# Design review of an antibody Fv against an Amycolatopsis DUF3558 protein

The site on this DUF3558 domain-containing protein from Amycolatopsis posed a problem of mixed chemistry. Its helices and adjoining loop presented small side chains, exposed backbone and scattered charges, so a binder had to fit closely while satisfying the polar groups it covered.

Target sequence: MDPCSLLDPADRSTAGLNVLGVAKEINGARACDWTVPATFGVTITVDERNGLADLEVARKTATKTKVGGRDALKVADKKAADGTCAVLLGMGEKASVQIDVSNTNFTDTPLACERAVTVAGLAEPKLP

Starting Fv: VH: EVQLVESGGGLVQPGGSLRLSCAASGFSIGNYAIHWVRQAPGKGLEWVAAISAIMGVPYYADSVKGRFTISADTSKNTAYLQMNSLRAEDTAVYYCSREASDRGFAVWGQGTLVTVSS VL: DIQMTQSPSSLSASVGDRVTITCRASQDIDKYVAWYQQKPGKAPKLLIYSASNLYSGVPSRFSGSRSGTDFTLTISSLQPEDFATYYCQQYNVYPFTFGQGTKVEIK

HC and LC mark the binder's heavy and light chains, and residues without a chain label belong to the target. Numbering is sequential along each chain. All structures and effects came from computational prediction, and none was confirmed by experiment.

## 1. HC Y59R, LC Y91M and LC Y94L

This variant was expected to be a much weaker binder than the start. HC Y59 had hydrogen-bonded to the G16 and N18 backbone, LC Y94 had bonded to S13, and LC Y91 had grazed P9. The variant could not be placed reliably, leaving its new contacts unknown.

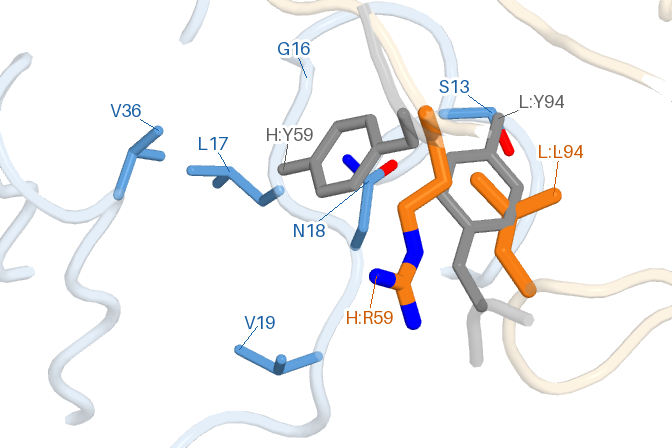
HC Y59R and LC Y94L near S13, G16 and N18, with old side chains gray, new ones orange and target residues blue. In every panel, a dashed line is a polar contact in that particular model; the text counts only contacts that most of the models share.

## 2. HC M55S, HC E99S and LC Y32L

These substitutions were expected to reduce affinity sharply. Originally, HC M55 lay against A15, R115 and T118, HC E99 hydrogen-bonded to S13, and LC Y32 covered P9. The smaller replacements may have fallen short of those partners, although no dependable structure emerged.

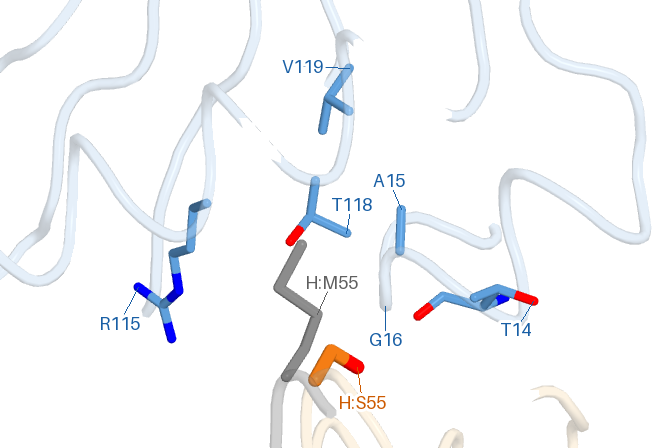
HC M55S, overlaid on the earlier pose, near A15, R115 and T118.

## 3. HC A33S and HC S101F

A much weaker binder was expected from this pair. HC A33 had rested against S13, while HC S101 had only brushed A10. Added polarity or bulk could have been responsible, but the modelled complex was too uncertain to tell.

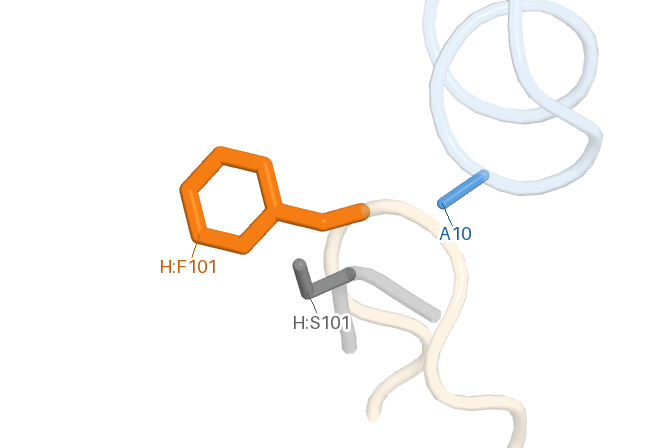
HC S101F beside A10.

## 4. HC N31Y and LC Y32M

This combination was expected to reduce affinity greatly. HC N31 had made slight contact with T14, and the LC Y32 ring had lain against P9. Aromatic rings pack well on proline, so losing one was a plausible cost, though the new arrangement remained unresolved.

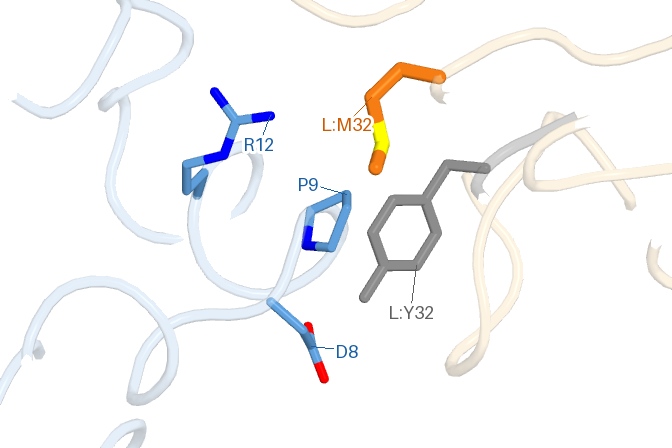
LC Y32M near D8, P9 and R12.

## 5. HC A33Q, LC N92W and LC V93R

The variant was expected to be a far weaker binder. HC A33 had contacted S13, LC N92 had hydrogen-bonded to R12, and LC V93 had met V19 and L20. Every replacement was larger, suggesting crowding, but there was no reliable geometry to check.

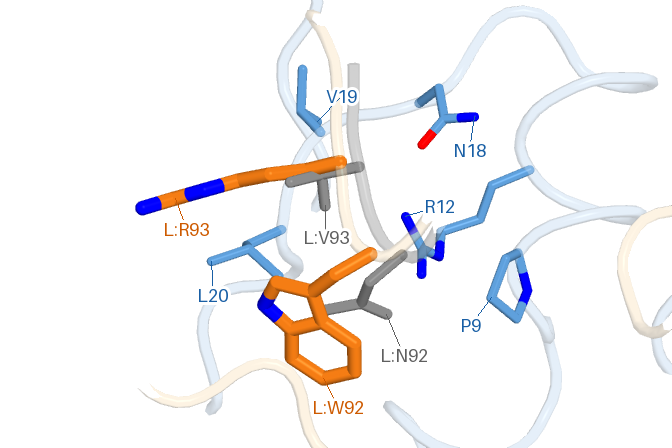
LC N92W and LC V93R, overlaid on the earlier pose, near R12, V19 and L20.

## 6. LC F96Y

This substitution was expected to enhance affinity and was carried forward. Phenylalanine had scarcely reached S13 and N18, whereas tyrosine hydrogen-bonded to both. The added hydroxyl apparently connected an already well-placed ring to its polar neighbors.

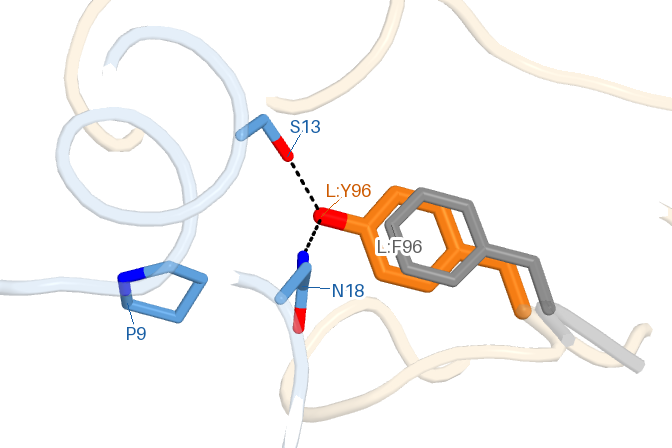
LC F96Y near P9, S13 and N18.

## 7. LC Y96W

Tryptophan was expected to give a weaker binder than the best design so far. The hydrogen bonds to S13 and N18 gave way to glancing contact with P9 and S13, probably because the indole could not stand in for the hydroxyl. New contacts from HC M55 to G16 and LC N92 to R12 did not compensate.

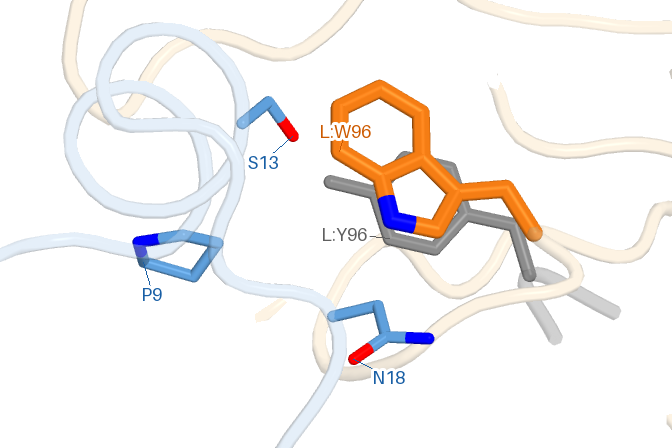
LC Y96W near P9, S13 and N18.

## 8. HC S101N and LC Y94D

Together these were expected to reduce affinity severely. HC S101 had skimmed D8 and A10, while LC Y94 had bonded to S13 and leaned on N18. No trustworthy placement resulted, so a penalty for burying aspartate's charge was only a possibility.

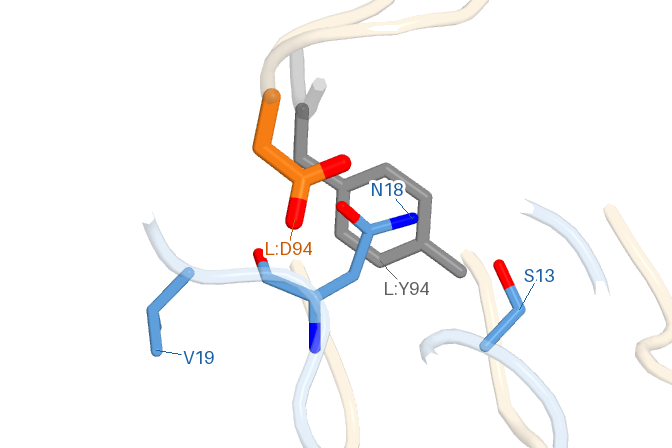
LC Y94D, overlaid on the earlier pose, near S13, N18 and V19.

## 9. LC Y96D

Aspartate was expected to make a much weaker binder, and its contacts could not be assigned. Tyrosine's bonds to S13 and N18 probably depended on the reach of its ring, which a short, charged side chain lacked.

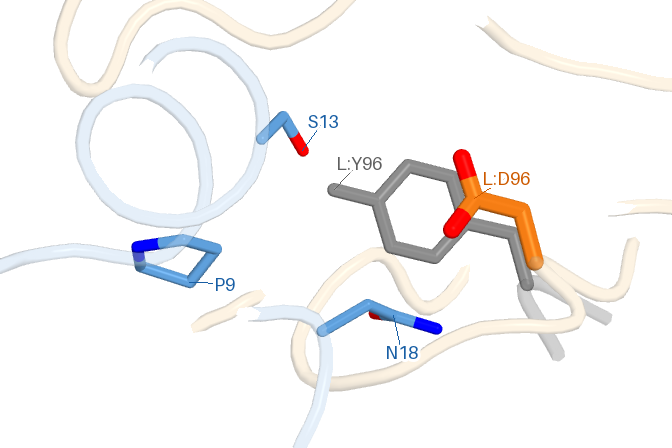
LC Y96D near P9, S13 and N18.

## 10. HC S52E

This substitution was expected to reduce affinity drastically. Serine had sat against T14 and hydrogen-bonded to its backbone. The variant's position was uncertain, but glutamate was probably too large and could not replace serine as a hydrogen-bond donor.

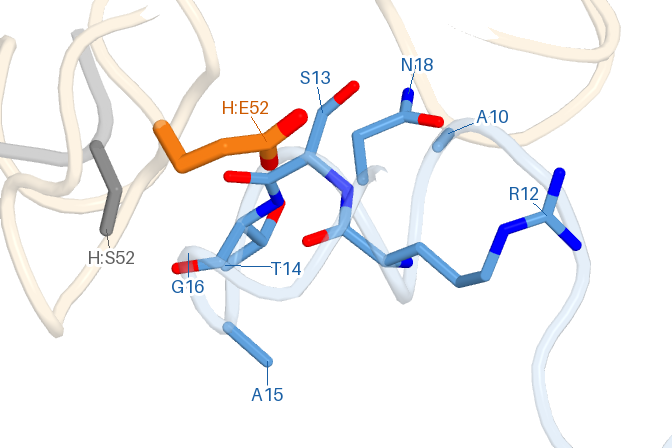
HC S52E, overlaid on the earlier pose, near S13, T14 and A15.

## 11. HC Y59F, LC N92D and LC Y94V

This variant was expected to be a weaker binder. HC F59 kept its packing but lost the hydrogen bond to the G16 backbone, and LC V94 retained N18 contact without bonding to S13. LC D92 added a salt bridge to R12, while HC I54 gained contact with T118 and HC M55 a backbone bond to R115. The losses may have outweighed the gains, but no substitution was isolated.

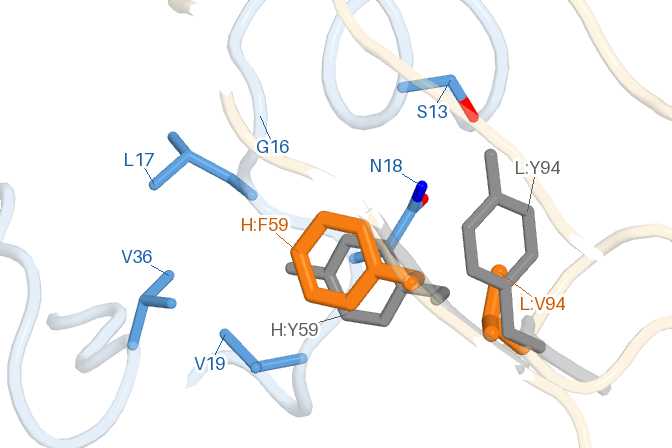
HC Y59F and LC Y94V near S13, G16 and N18.

## 12. HC N31K, HC S101R and HC R103E

These substitutions were expected to enhance affinity, and all were kept alongside LC F96Y. Where serine had hardly reached the target, HC R101 formed a salt bridge with D11 and a hydrogen bond to the L122 backbone, despite approaching positively charged K126. HC K31 remained at the edge of T14, HC E103 made no lasting target contact, and HC I54 gained packing against T118. Arginine's reach and charge offered the likeliest explanation, but it was never tested alone.

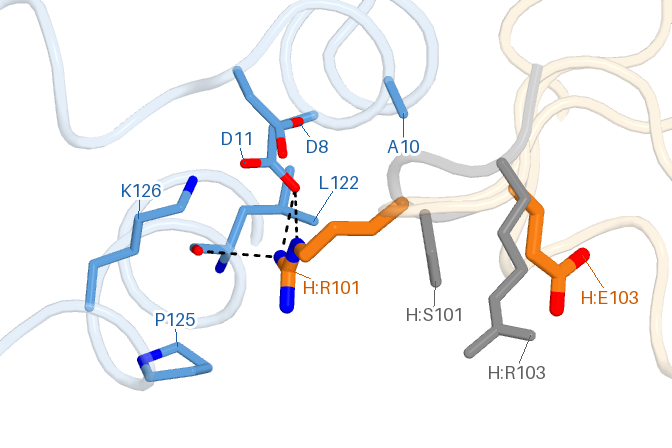
HC S101R and HC R103E with D11, L122 and K126.

## 13. LC Y32F

Affinity was expected to stay about the same, and the substitution was not adopted. Phenylalanine covered P9 as tyrosine had, although HC I54 lost its packing against T118. The hydroxyl therefore seemed to contribute little here.

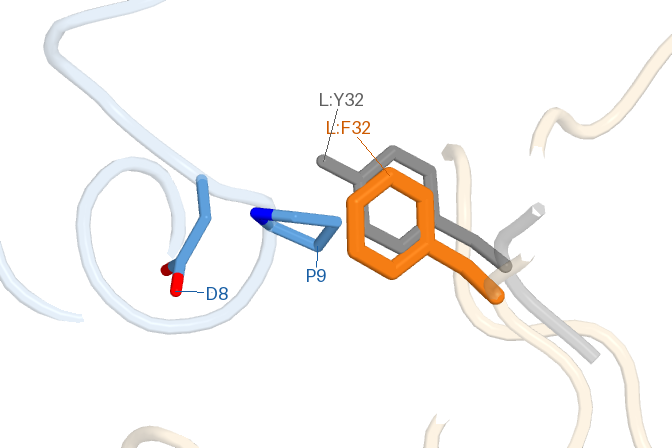
LC Y32F beside D8 and P9.

## 14. HC Y59S and LC Y91A

This variant was expected to be a stronger binder and became the best design so far. HC S59 kept a hydrogen bond to N18 but gave up tyrosine's packing and backbone bonds at G16 and N18, and LC A91 largely withdrew from P9. Meanwhile, LC Y32 gained packing against D8 and LC Y94 against S13. Smaller residues may have let the loops settle differently, though the contacts alone did not explain the gain.

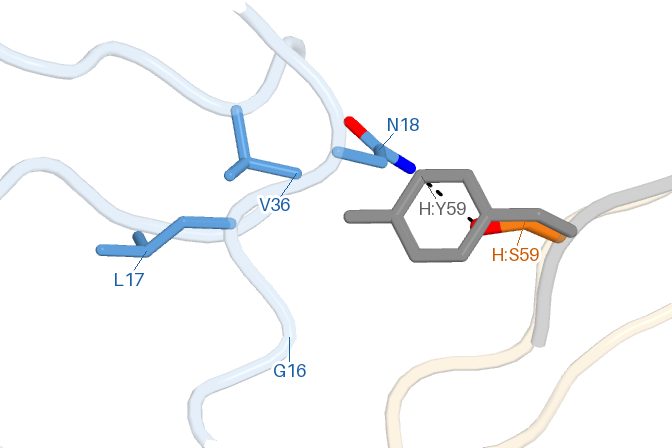
HC Y59S near G16, L17 and N18.

## 15. HC Y32G, HC I54F and LC Y32V

A far weaker binder was expected from this set. LC V32 still met P9 but lost D8, and LC Y94 stopped packing against S13. HC G32 and HC F54, like their predecessors, made only marginal contact. These modest shifts did not fully account for the decline, and glycine may also have loosened its loop.

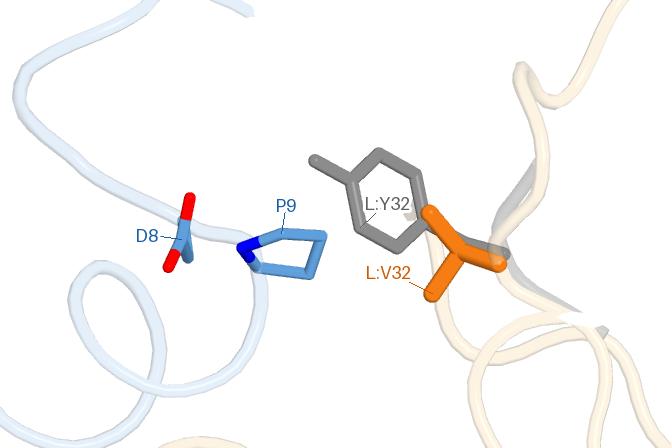
LC Y32V beside D8 and P9.

## 16. LC Y94S

Serine was expected to leave affinity essentially unchanged and was not retained. It lost tyrosine's S13 interactions and only grazed N18. Elsewhere, LC Y32 released D8, and HC S59 traded its N18 hydrogen bond for packing. A new LC N92 bond to R12 and LC V93 contact with V19 may have compensated.

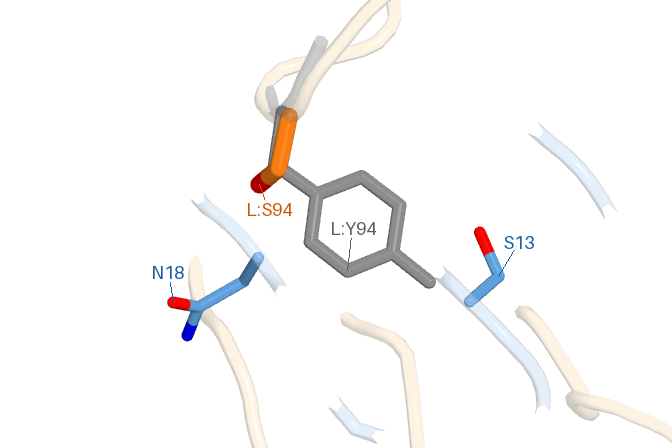
LC Y94S near S13 and N18.

## 17. LC N92S and LC Y94D

The pair was expected to reduce affinity and was set aside. LC S92 preserved the backbone hydrogen bond to R12, but LC D94 lost S13 and barely reached N18, where HC S59 again exchanged bonding for packing. Since serine at LC 94 had tolerated similar losses, aspartate's charge or the LC 92 change was a likelier cause.

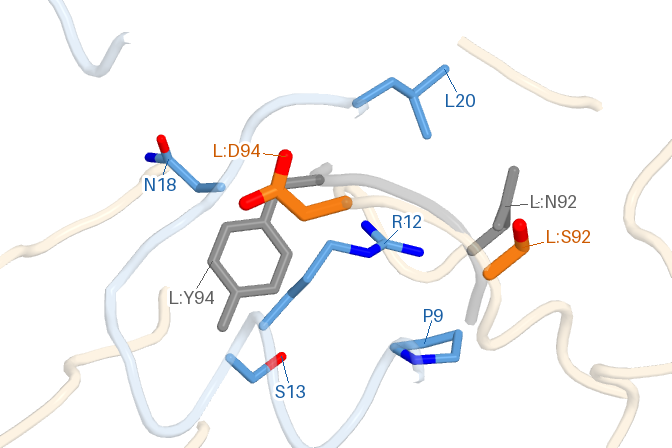
LC N92S and LC Y94D near R12, S13 and N18.

## The resulting design and the target's preferences

Variant 14 was the best overall and was expected to be a much stronger binder than the start. It carried HC N31K, HC Y59S, HC S101R, HC R103E, LC Y91A and LC F96Y.

Final Fv: VH: EVQLVESGGGLVQPGGSLRLSCAASGFSIGKYAIHWVRQAPGKGLEWVAAISAIMGVPSYADSVKGRFTISADTSKNTAYLQMNSLRAEDTAVYYCSREARDEGFAVWGQGTLVTVSS VL: DIQMTQSPSSLSASVGDRVTITCRASQDIDKYVAWYQQKPGKAPKLLIYSASNLYSGVPSRFSGSRSGTDFTLTISSLQPEDFATYYCQQANVYPYTFGQGTKVEIK

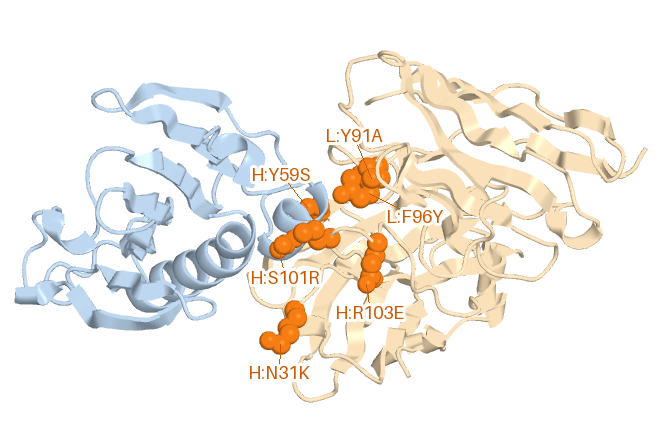
The final complex, with the target pale blue, the binder pale orange and side chains that differ from the start as orange spheres.

The confidently modelled interface centered on S13, which hydrogen-bonded with HC E99, LC Y94 and LC Y96 and lay against HC A33. Around it, HC M55 covered A15, F40, R115 and T118, HC V57 met G16, LC V93 met L20, and the LC N92 backbone held R12.

The predictions most clearly favored tyrosine at LC 96 and a small hydrogen-bond donor, serine, over glutamate at HC 52. Either tyrosine or phenylalanine suited LC 32 against P9, while LC 94 accepted tyrosine or serine. On the weaker evidence of combined substitutions, they favored a long cationic residue at HC 101 facing D11, and small residues at HC 59 and LC 91 together.

The predictions argued against tryptophan or aspartate at LC 96. Less conclusively, they also favored avoiding aspartate at LC 94, aliphatic residues at LC 32, and added bulk across HC 33, LC 92 and LC 93.